Designing a minibinder against a bacterial glutaredoxin

Let us begin with a phenylalanine. It sits on a helix of our target, a bacterial glutaredoxin, offering an aromatic ring in a neighborhood of acidic side chains, with a histidine and a strand nearby.

The target sequence is: MSESAQNDVPQSETAAGESDQAEVQAFIRETVTAHTVVLFMKGTAQFPQCGFSARAIQVLKECGVGQLVTVNVLDDPEVRQGVKDFSNWPTIPQLYVKGEFVGGTDVMNEMHTKGELAELLKEAGAVG

Our starting binder, 85 residues long, is: MSLKEFLERIREIGKKGSEEERQKAIERMKELAEKNPEVRKVAGGMSAEEVARETFRAATVGEFTRKERKYAQLIYEQYMKEANQ

Structure prediction before any mutation:
């Protein structure tokens, strides 16, 4: 448990943006570390809200992914921007495997066509 | 036990467990949430039961908001405290 009295910089409104940004980066890092396969997307796996996100979900299902974790960036604009900053990649969706950024929908499609995405997921222990 | 392993066990209970097993898991998560004072600070008025149910659903479905991820972390931290003593 972190002690708030130690490094809590109280610059309330003016510092809150920087504190929120650091919190969002930590959230993203912890999420992609705590789960083998993470997709930041628009909508949910059951109800994608964007064609690119829907395609990414379809590709992952075709690869046989067993334990996909999703984060719906439409629920949290700070996460939506934060994941772009985290990966230095400008678009959604974003796929992470074992904590490493893999790519968006076009990269996933290309890897899927070549069988490379299924191989990556299998090597990560995420198929089945 | 790692956070990853902790969440994977919850997910298996949510996907493959009996209703009794799921309710027992939720009750355990509620107890952990009650014992960790940091949960109240981030719960925004939600009860420990509501936090536990939301976190269990998120882990089962594999869909986390920023808040649900934080709930999961805090519940896990309390679990590890109790497992160590």

Every structure and every change in binding here is a prediction, and none has been measured.

That phenylalanine is target F27, and the binder's fifth helix lies against it. The binder loop just before that helix pairs with the backbone of target T70, while the binder's first helix meets target A34, H35, T36, Q67 and L68. Each trial alters the best design so far, which we call the reference.

Trial 1. We take R66F, in the binder's fifth helix. The arginine rests on target F27 and forms salt bridges with target D76 and E78. Under this mutation, the predicted affinity moves downward. The phenylalanine cannot be placed reliably, but losing a positive charge beside those acids is a likely cause. The starting design remains the reference.

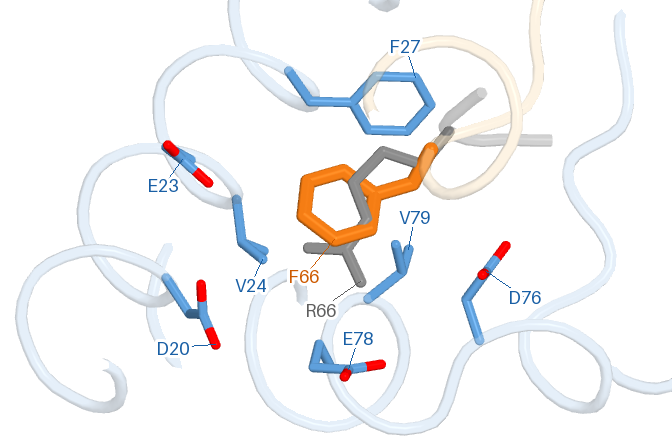
R66F, with the old side chain in gray, the new one in orange, and target residues including F27, D76 and E78 in blue. Dashes in these pictures mark polar contacts in a single prediction; the discussion ignores those that don't recur across predictions.

Trial 2. K15Q and F64Y come together. Binder K15, in the first helix, has no lasting contact, while F64, in the loop, leans on target H35 and pairs backbone to backbone with T70. Our calculations indicate that the pair favors complex formation. Y64 keeps those contacts and adds target V69, and binder Q15 and R11 each gain a hydrogen bond to target Q67. Either mutation could be responsible, and both enter the reference.

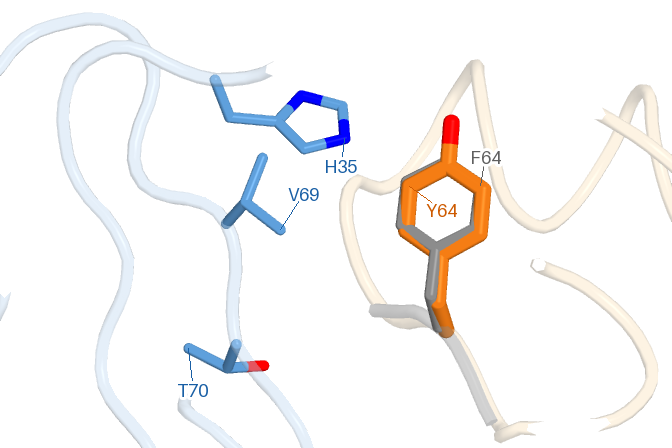
F64Y beside target H35, V69 and T70.

Trial 3. E68H changes a fifth-helix glutamate that has no regular partner on the target. For this variant, the predicted strength of binding grows greatly. The histidine finds no partner either, but binder R66 now reaches target V24, and binder R69 trades its hydrogen bond to the backbone of target E30 for one to H35, while settling against T31. The effect seems indirect: perhaps removing a negative charge helps the helix approach an acidic surface. We carry H68 forward.

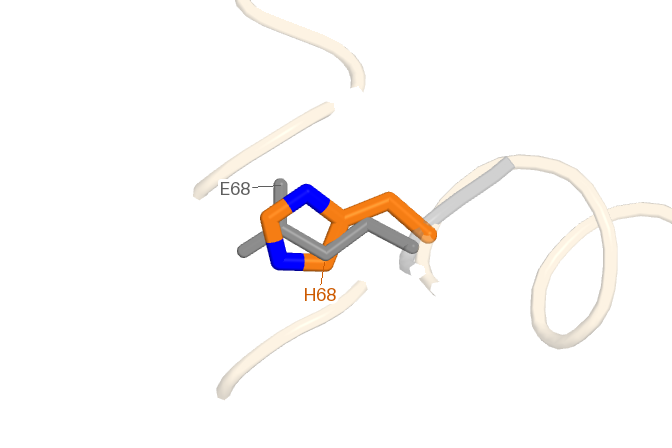
E68H, with no target residue near enough to be drawn.

Trial 4. G62Q puts a side chain on a loop glycine whose backbone hydrogen bonds to that of target T70. The modelled affinity moves sharply downward. Glutamine keeps that bond and touches target L68 and V69, but binder L3 leaves target A34, and binder R11 and R69 lose hydrogen bonds to target L68 and T31, respectively. The added bulk probably shifts the binder out of position, so glycine stays.

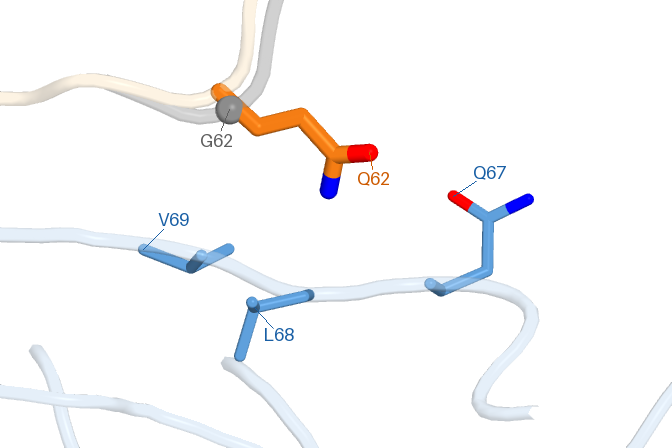
G62Q beside target Q67, L68 and V69.

Trial 5. R66W replaces an arginine that now lies against target V24, F27 and V79 and pairs with D76 and E78. Our calculations indicate that this strongly disfavors complex formation. No dependable arrangement emerges for the tryptophan. Presumably a large neutral ring cannot stand in for the charge, and we keep R66.

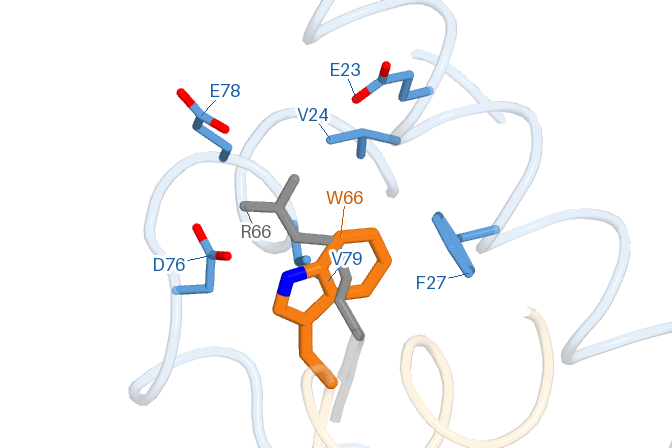
R66W among target V24, F27, D76, E78 and V79.

Trial 6. R69M lies one helical turn along, where the arginine rests on target F27 and T31 and hydrogen bonds to T31 and H35. For this variant, the computed strength of binding grows. Methionine gives up the hydrogen bonds and fits against target F27, E30 and T31. Elsewhere, binder R11 gains a bond to the backbone of target Q67, and binder R66 leaves target V24. A flexible nonpolar chain may suit this patch because it covers the ring without burying a charge. M69 joins the reference.

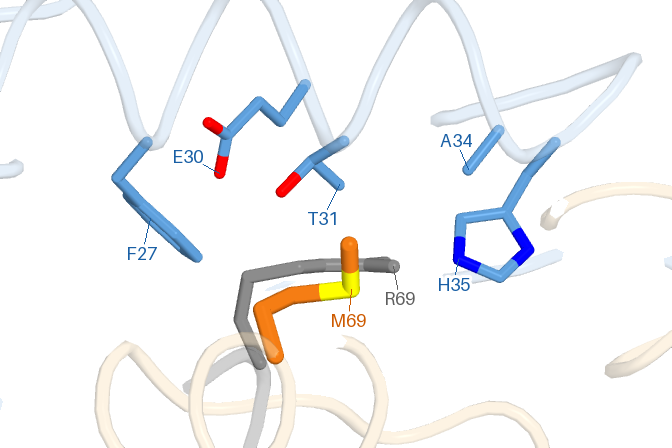
R69M among target F27, E30, T31 and H35.

Trial 7. G62F places an aromatic ring on the binder glycine that pairs with target T70. Under this mutation, the predicted affinity falls steeply. The new residue has no trustworthy placement, so we can only infer that there is too little room beside the strand. The reference is unchanged.

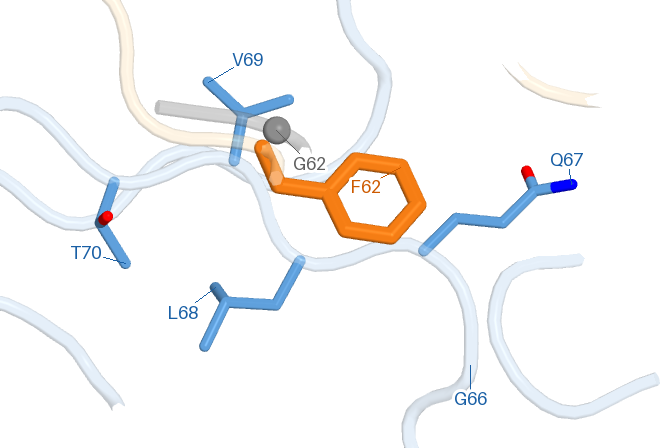
G62F along target Q67, L68, V69 and T70.

Trial 8. Q73V alters a fifth-helix glutamine that only grazes target E30. Our calculations indicate that it is roughly neutral toward complex formation. Valine is just as marginal a neighbor to E30, and a salt bridge appears between binder K70 and target E23 without evident benefit. The position seems peripheral, and we keep Q73.

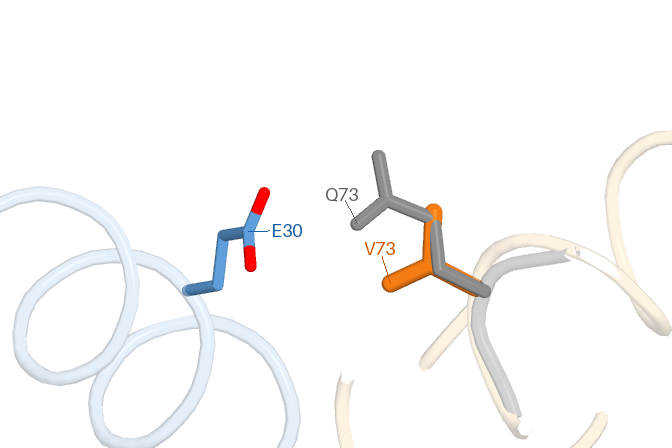
Q73V near target E30.

Trial 9. Y64R replaces the loop tyrosine that covers target H35 and V69 and pairs with the T70 backbone. For this variant, the predicted strength of binding shrinks greatly. Arginine retains V69 and T70 but loses H35, and binder L3, K4 and L7 lose contacts with target A34, T36 and H35, respectively. The aromatic ring may help seat the first helix as well as its own loop. Y64 stays.

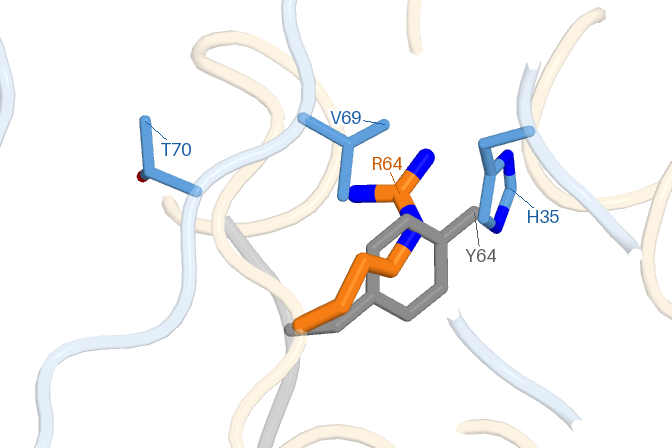
Y64R beside target H35, V69 and T70.

Trial 10. Q15H changes the first-helix glutamine that hydrogen bonds to target Q67. Under this mutation, the computed affinity hardly moves. Histidine makes no lasting contact, and binder R11 also loses its hydrogen bonds to Q67. These bonds apparently add little, perhaps because water can replace them. The reference keeps Q15.

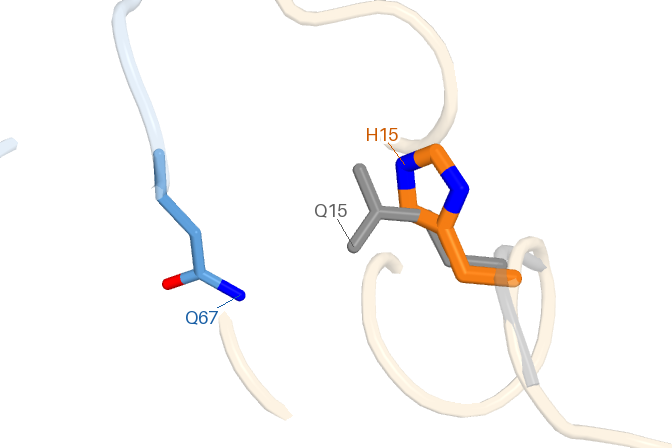
Q15H near target Q67.

Trial 11. M69S shortens the binder side chain that spans target F27, E30 and T31. Our calculations indicate that this disfavors complex formation. Serine touches only F27, and binder R11 loses its bond to the backbone of target Q67. A small polar residue probably leaves too much of the patch uncovered, so methionine remains.

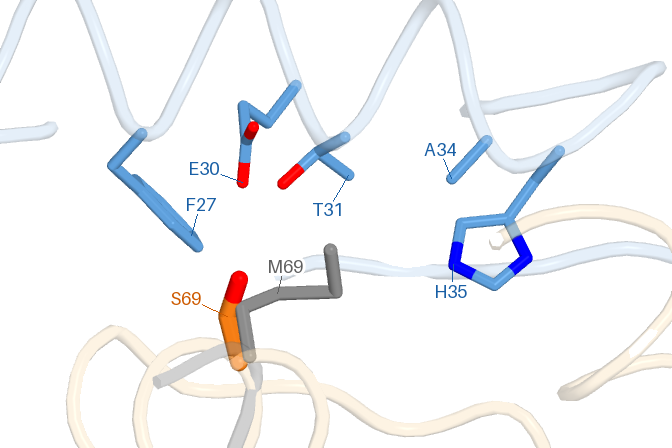
M69S among target F27, E30, T31 and H35.

Trial 12. Q73R puts a positive charge where the binder's glutamine brushes target E30. For this variant, the modelled strength of binding persists at about the same level. Arginine lies against E30 and forms a salt bridge with it, while binder L3, K4 and K70 gain contacts with target E30, T36 and E23, respectively. Surface salt bridges often repay little more than the cost of shedding water, which may apply here. We do not adopt it.

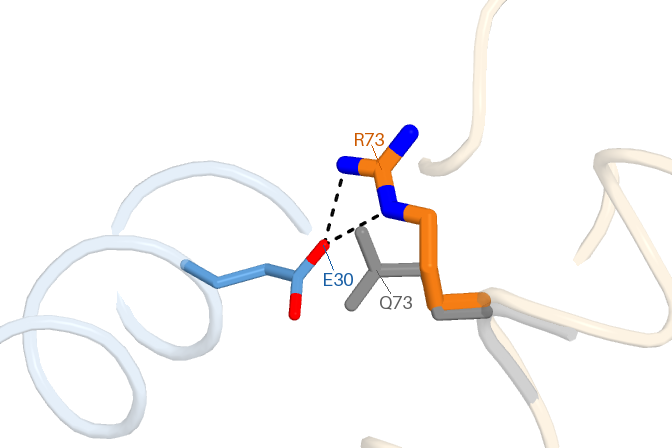
Q73R near target E30.

Trial 13. Now I26L accompanies Q73R. Binder I26, in the second helix, has no consistent target contact, and Q73 skims target E30. Under the pair, the predicted affinity stays about where it was. Leucine also stays off the target, R73 again bridges to E30, and the added contacts of binder L3 and K70 recur. The conservative swap seems to add nothing, and neither mutation is kept.

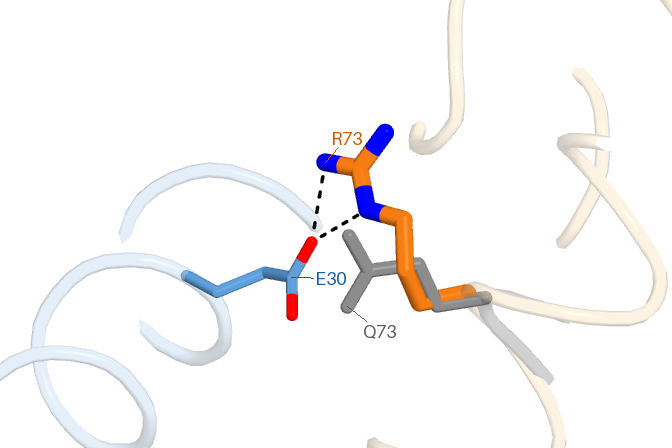
Q73R shown with target E30.

Trial 14. E63Q removes the charge from a binder loop residue that rests against target T44. Our calculations indicate an essentially neutral effect on complex formation. Glutamine touches T44 as well, suggesting that this contact does not depend on charge. The reference retains E63.

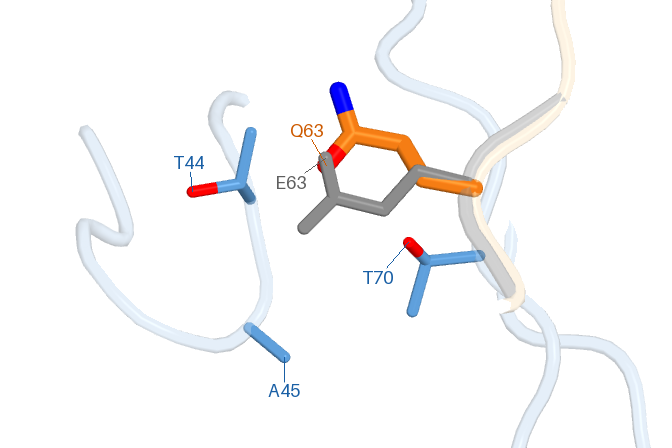
E63Q beside target T44, A45 and T70.

Trial 15. Y64I is combined with M69K. The tyrosine meets target H35, V69 and the T70 backbone, and the methionine meets F27, E30 and T31. For this variant, the expected strength of binding shrinks severely. Isoleucine keeps the tyrosine's partners and adds F27, while lysine touches F27 and forms a salt bridge with E30 but loses T31. Binder L3 and K4 no longer rest on target A34, and K4 shifts its hydrogen bond from target T36 to the A34 backbone. The missing ring, the added charge or both could be responsible. We keep neither mutation.

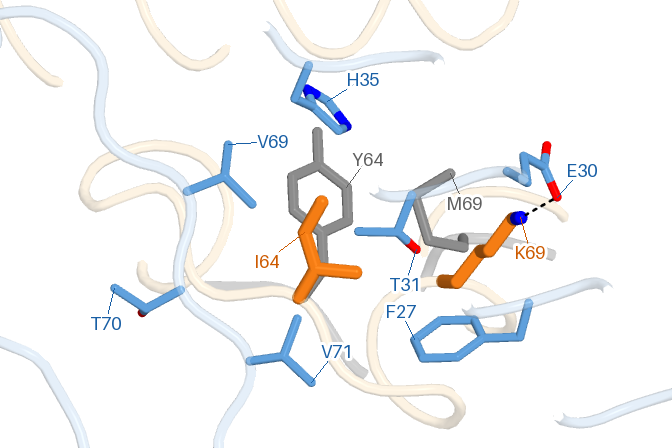
Y64I and M69K among target F27, E30, T31, H35, V69 and T70.

Trial 16. R66F returns, now in the current reference, where the arginine touches target F27 and bridges to D76 and E78. The predicted affinity moves far downward. This time we can place the ring, against target F27, D76 and V79, and the salt bridges are gone. Binder Y64 and Q73 gain contacts with target N72 and F27, but binder K4, R11 and Q15 lose hydrogen bonds. Nonpolar contact apparently cannot make up for the charge pairing, so R66 stays.

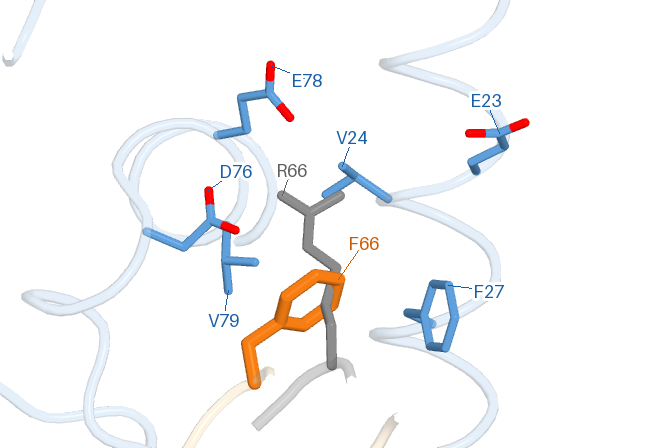
R66F among target F27, D76, E78 and V79.

Trial 17. E8H changes a first-helix glutamate at the very edge of contact with target T36. Our calculations indicate that it makes little difference to complex formation. Histidine has no stable partner on the target, so the position probably lies outside the working interface. We leave E8 in place.

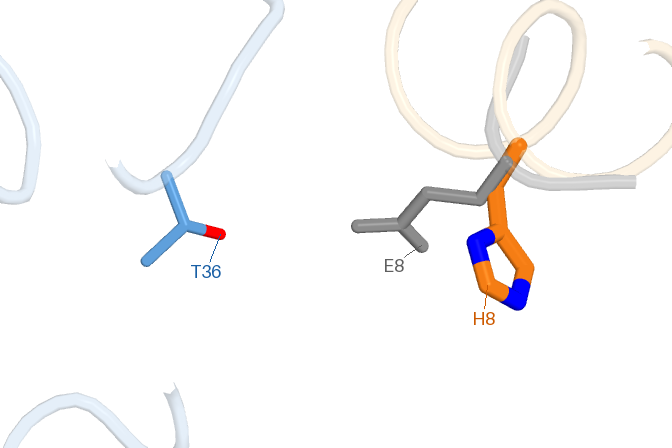
E8H near target T36.

Trial 18. G62Y puts tyrosine at the loop glycine whose backbone bonds to target T70. For this variant, the computed strength of binding shrinks drastically. The tyrosine's position is too uncertain for us to read its contacts, but crowding against the strand would fit this result along with those for glutamine and phenylalanine. Glycine is retained.

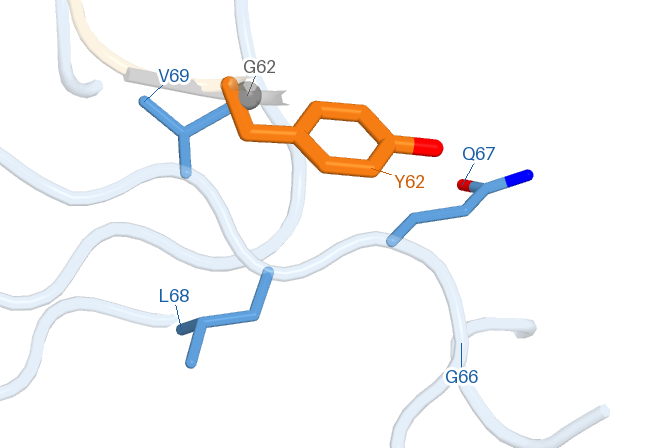
G62Y along target G66, Q67, L68 and V69.

Trial 19. R11N comes with M69N. Binder R11 lies against target Q67 and hydrogen bonds to its side chain and to the Q67 and L68 backbone, while binder M69 covers target F27, E30 and T31. Under these mutations, the predicted affinity moves downward. N11 still touches and bonds to Q67 but loses the backbone bonds, and binder Q15 lets go of Q67. N69 touches F27 and hydrogen bonds to E30, losing T31. Shorter reach at either position could explain the result, and neither mutation is kept.

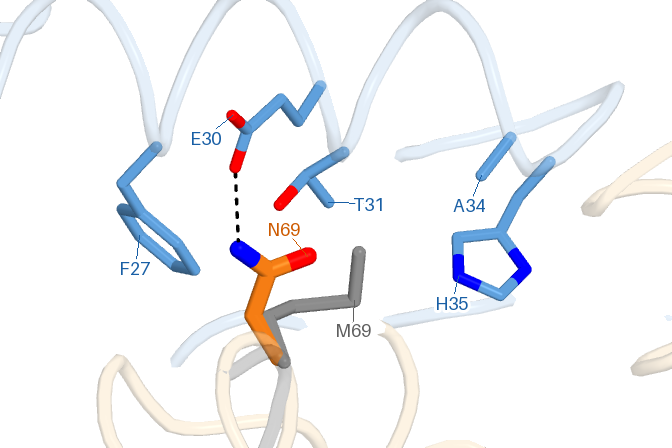
M69N among target F27, E30, T31 and H35.

The best design overall is therefore the one from trial 6. It carries K15Q, F64Y, E68H and R69M, and is predicted to bind far better than the start.

Its sequence is: MSLKEFLERIREIGQKGSEEERQKAIERMKELAEKNPEVRKVAGGMSAEEVARETFRAATVGEYTRKHMKYAQLIYEQYMKEANQ

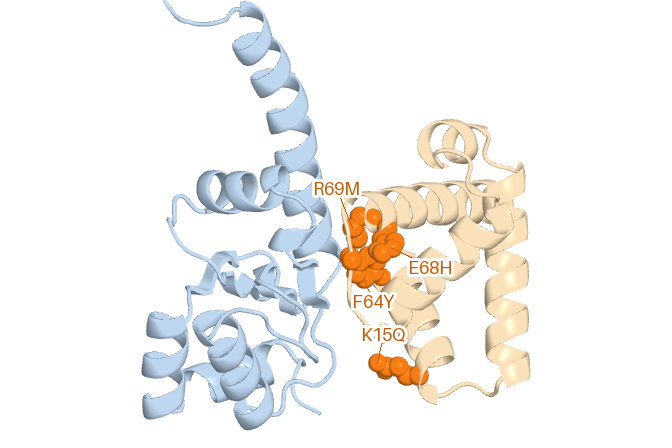
The final complex, with the target in pale blue, the binder in pale orange, and side chains that differ from the start as orange spheres.

So what does this target want from a binder? Around target F27, the predictions favor arginine at binder position 66, where it can reach target D76 and E78, and a long nonpolar side chain, methionine, at 69. They prefer histidine to glutamate at binder position 68, though neither holds a direct contact. Along the target strand, they favor glycine at binder position 62 and an aromatic ring at 64, both pairing with the backbone of target T70, with tyrosine covering H35 and V69. Binder L3, K4, L7 and R11 complete the modelled interface, although none is varied alone.

The predictions argue against bulk at binder position 62, aromatic rings at 66, arginine at 64 and a small polar residue at 69. They are largely indifferent to the mutations tried at 8, 15, 26, 63 and 73, even when a new salt bridge forms at the rim.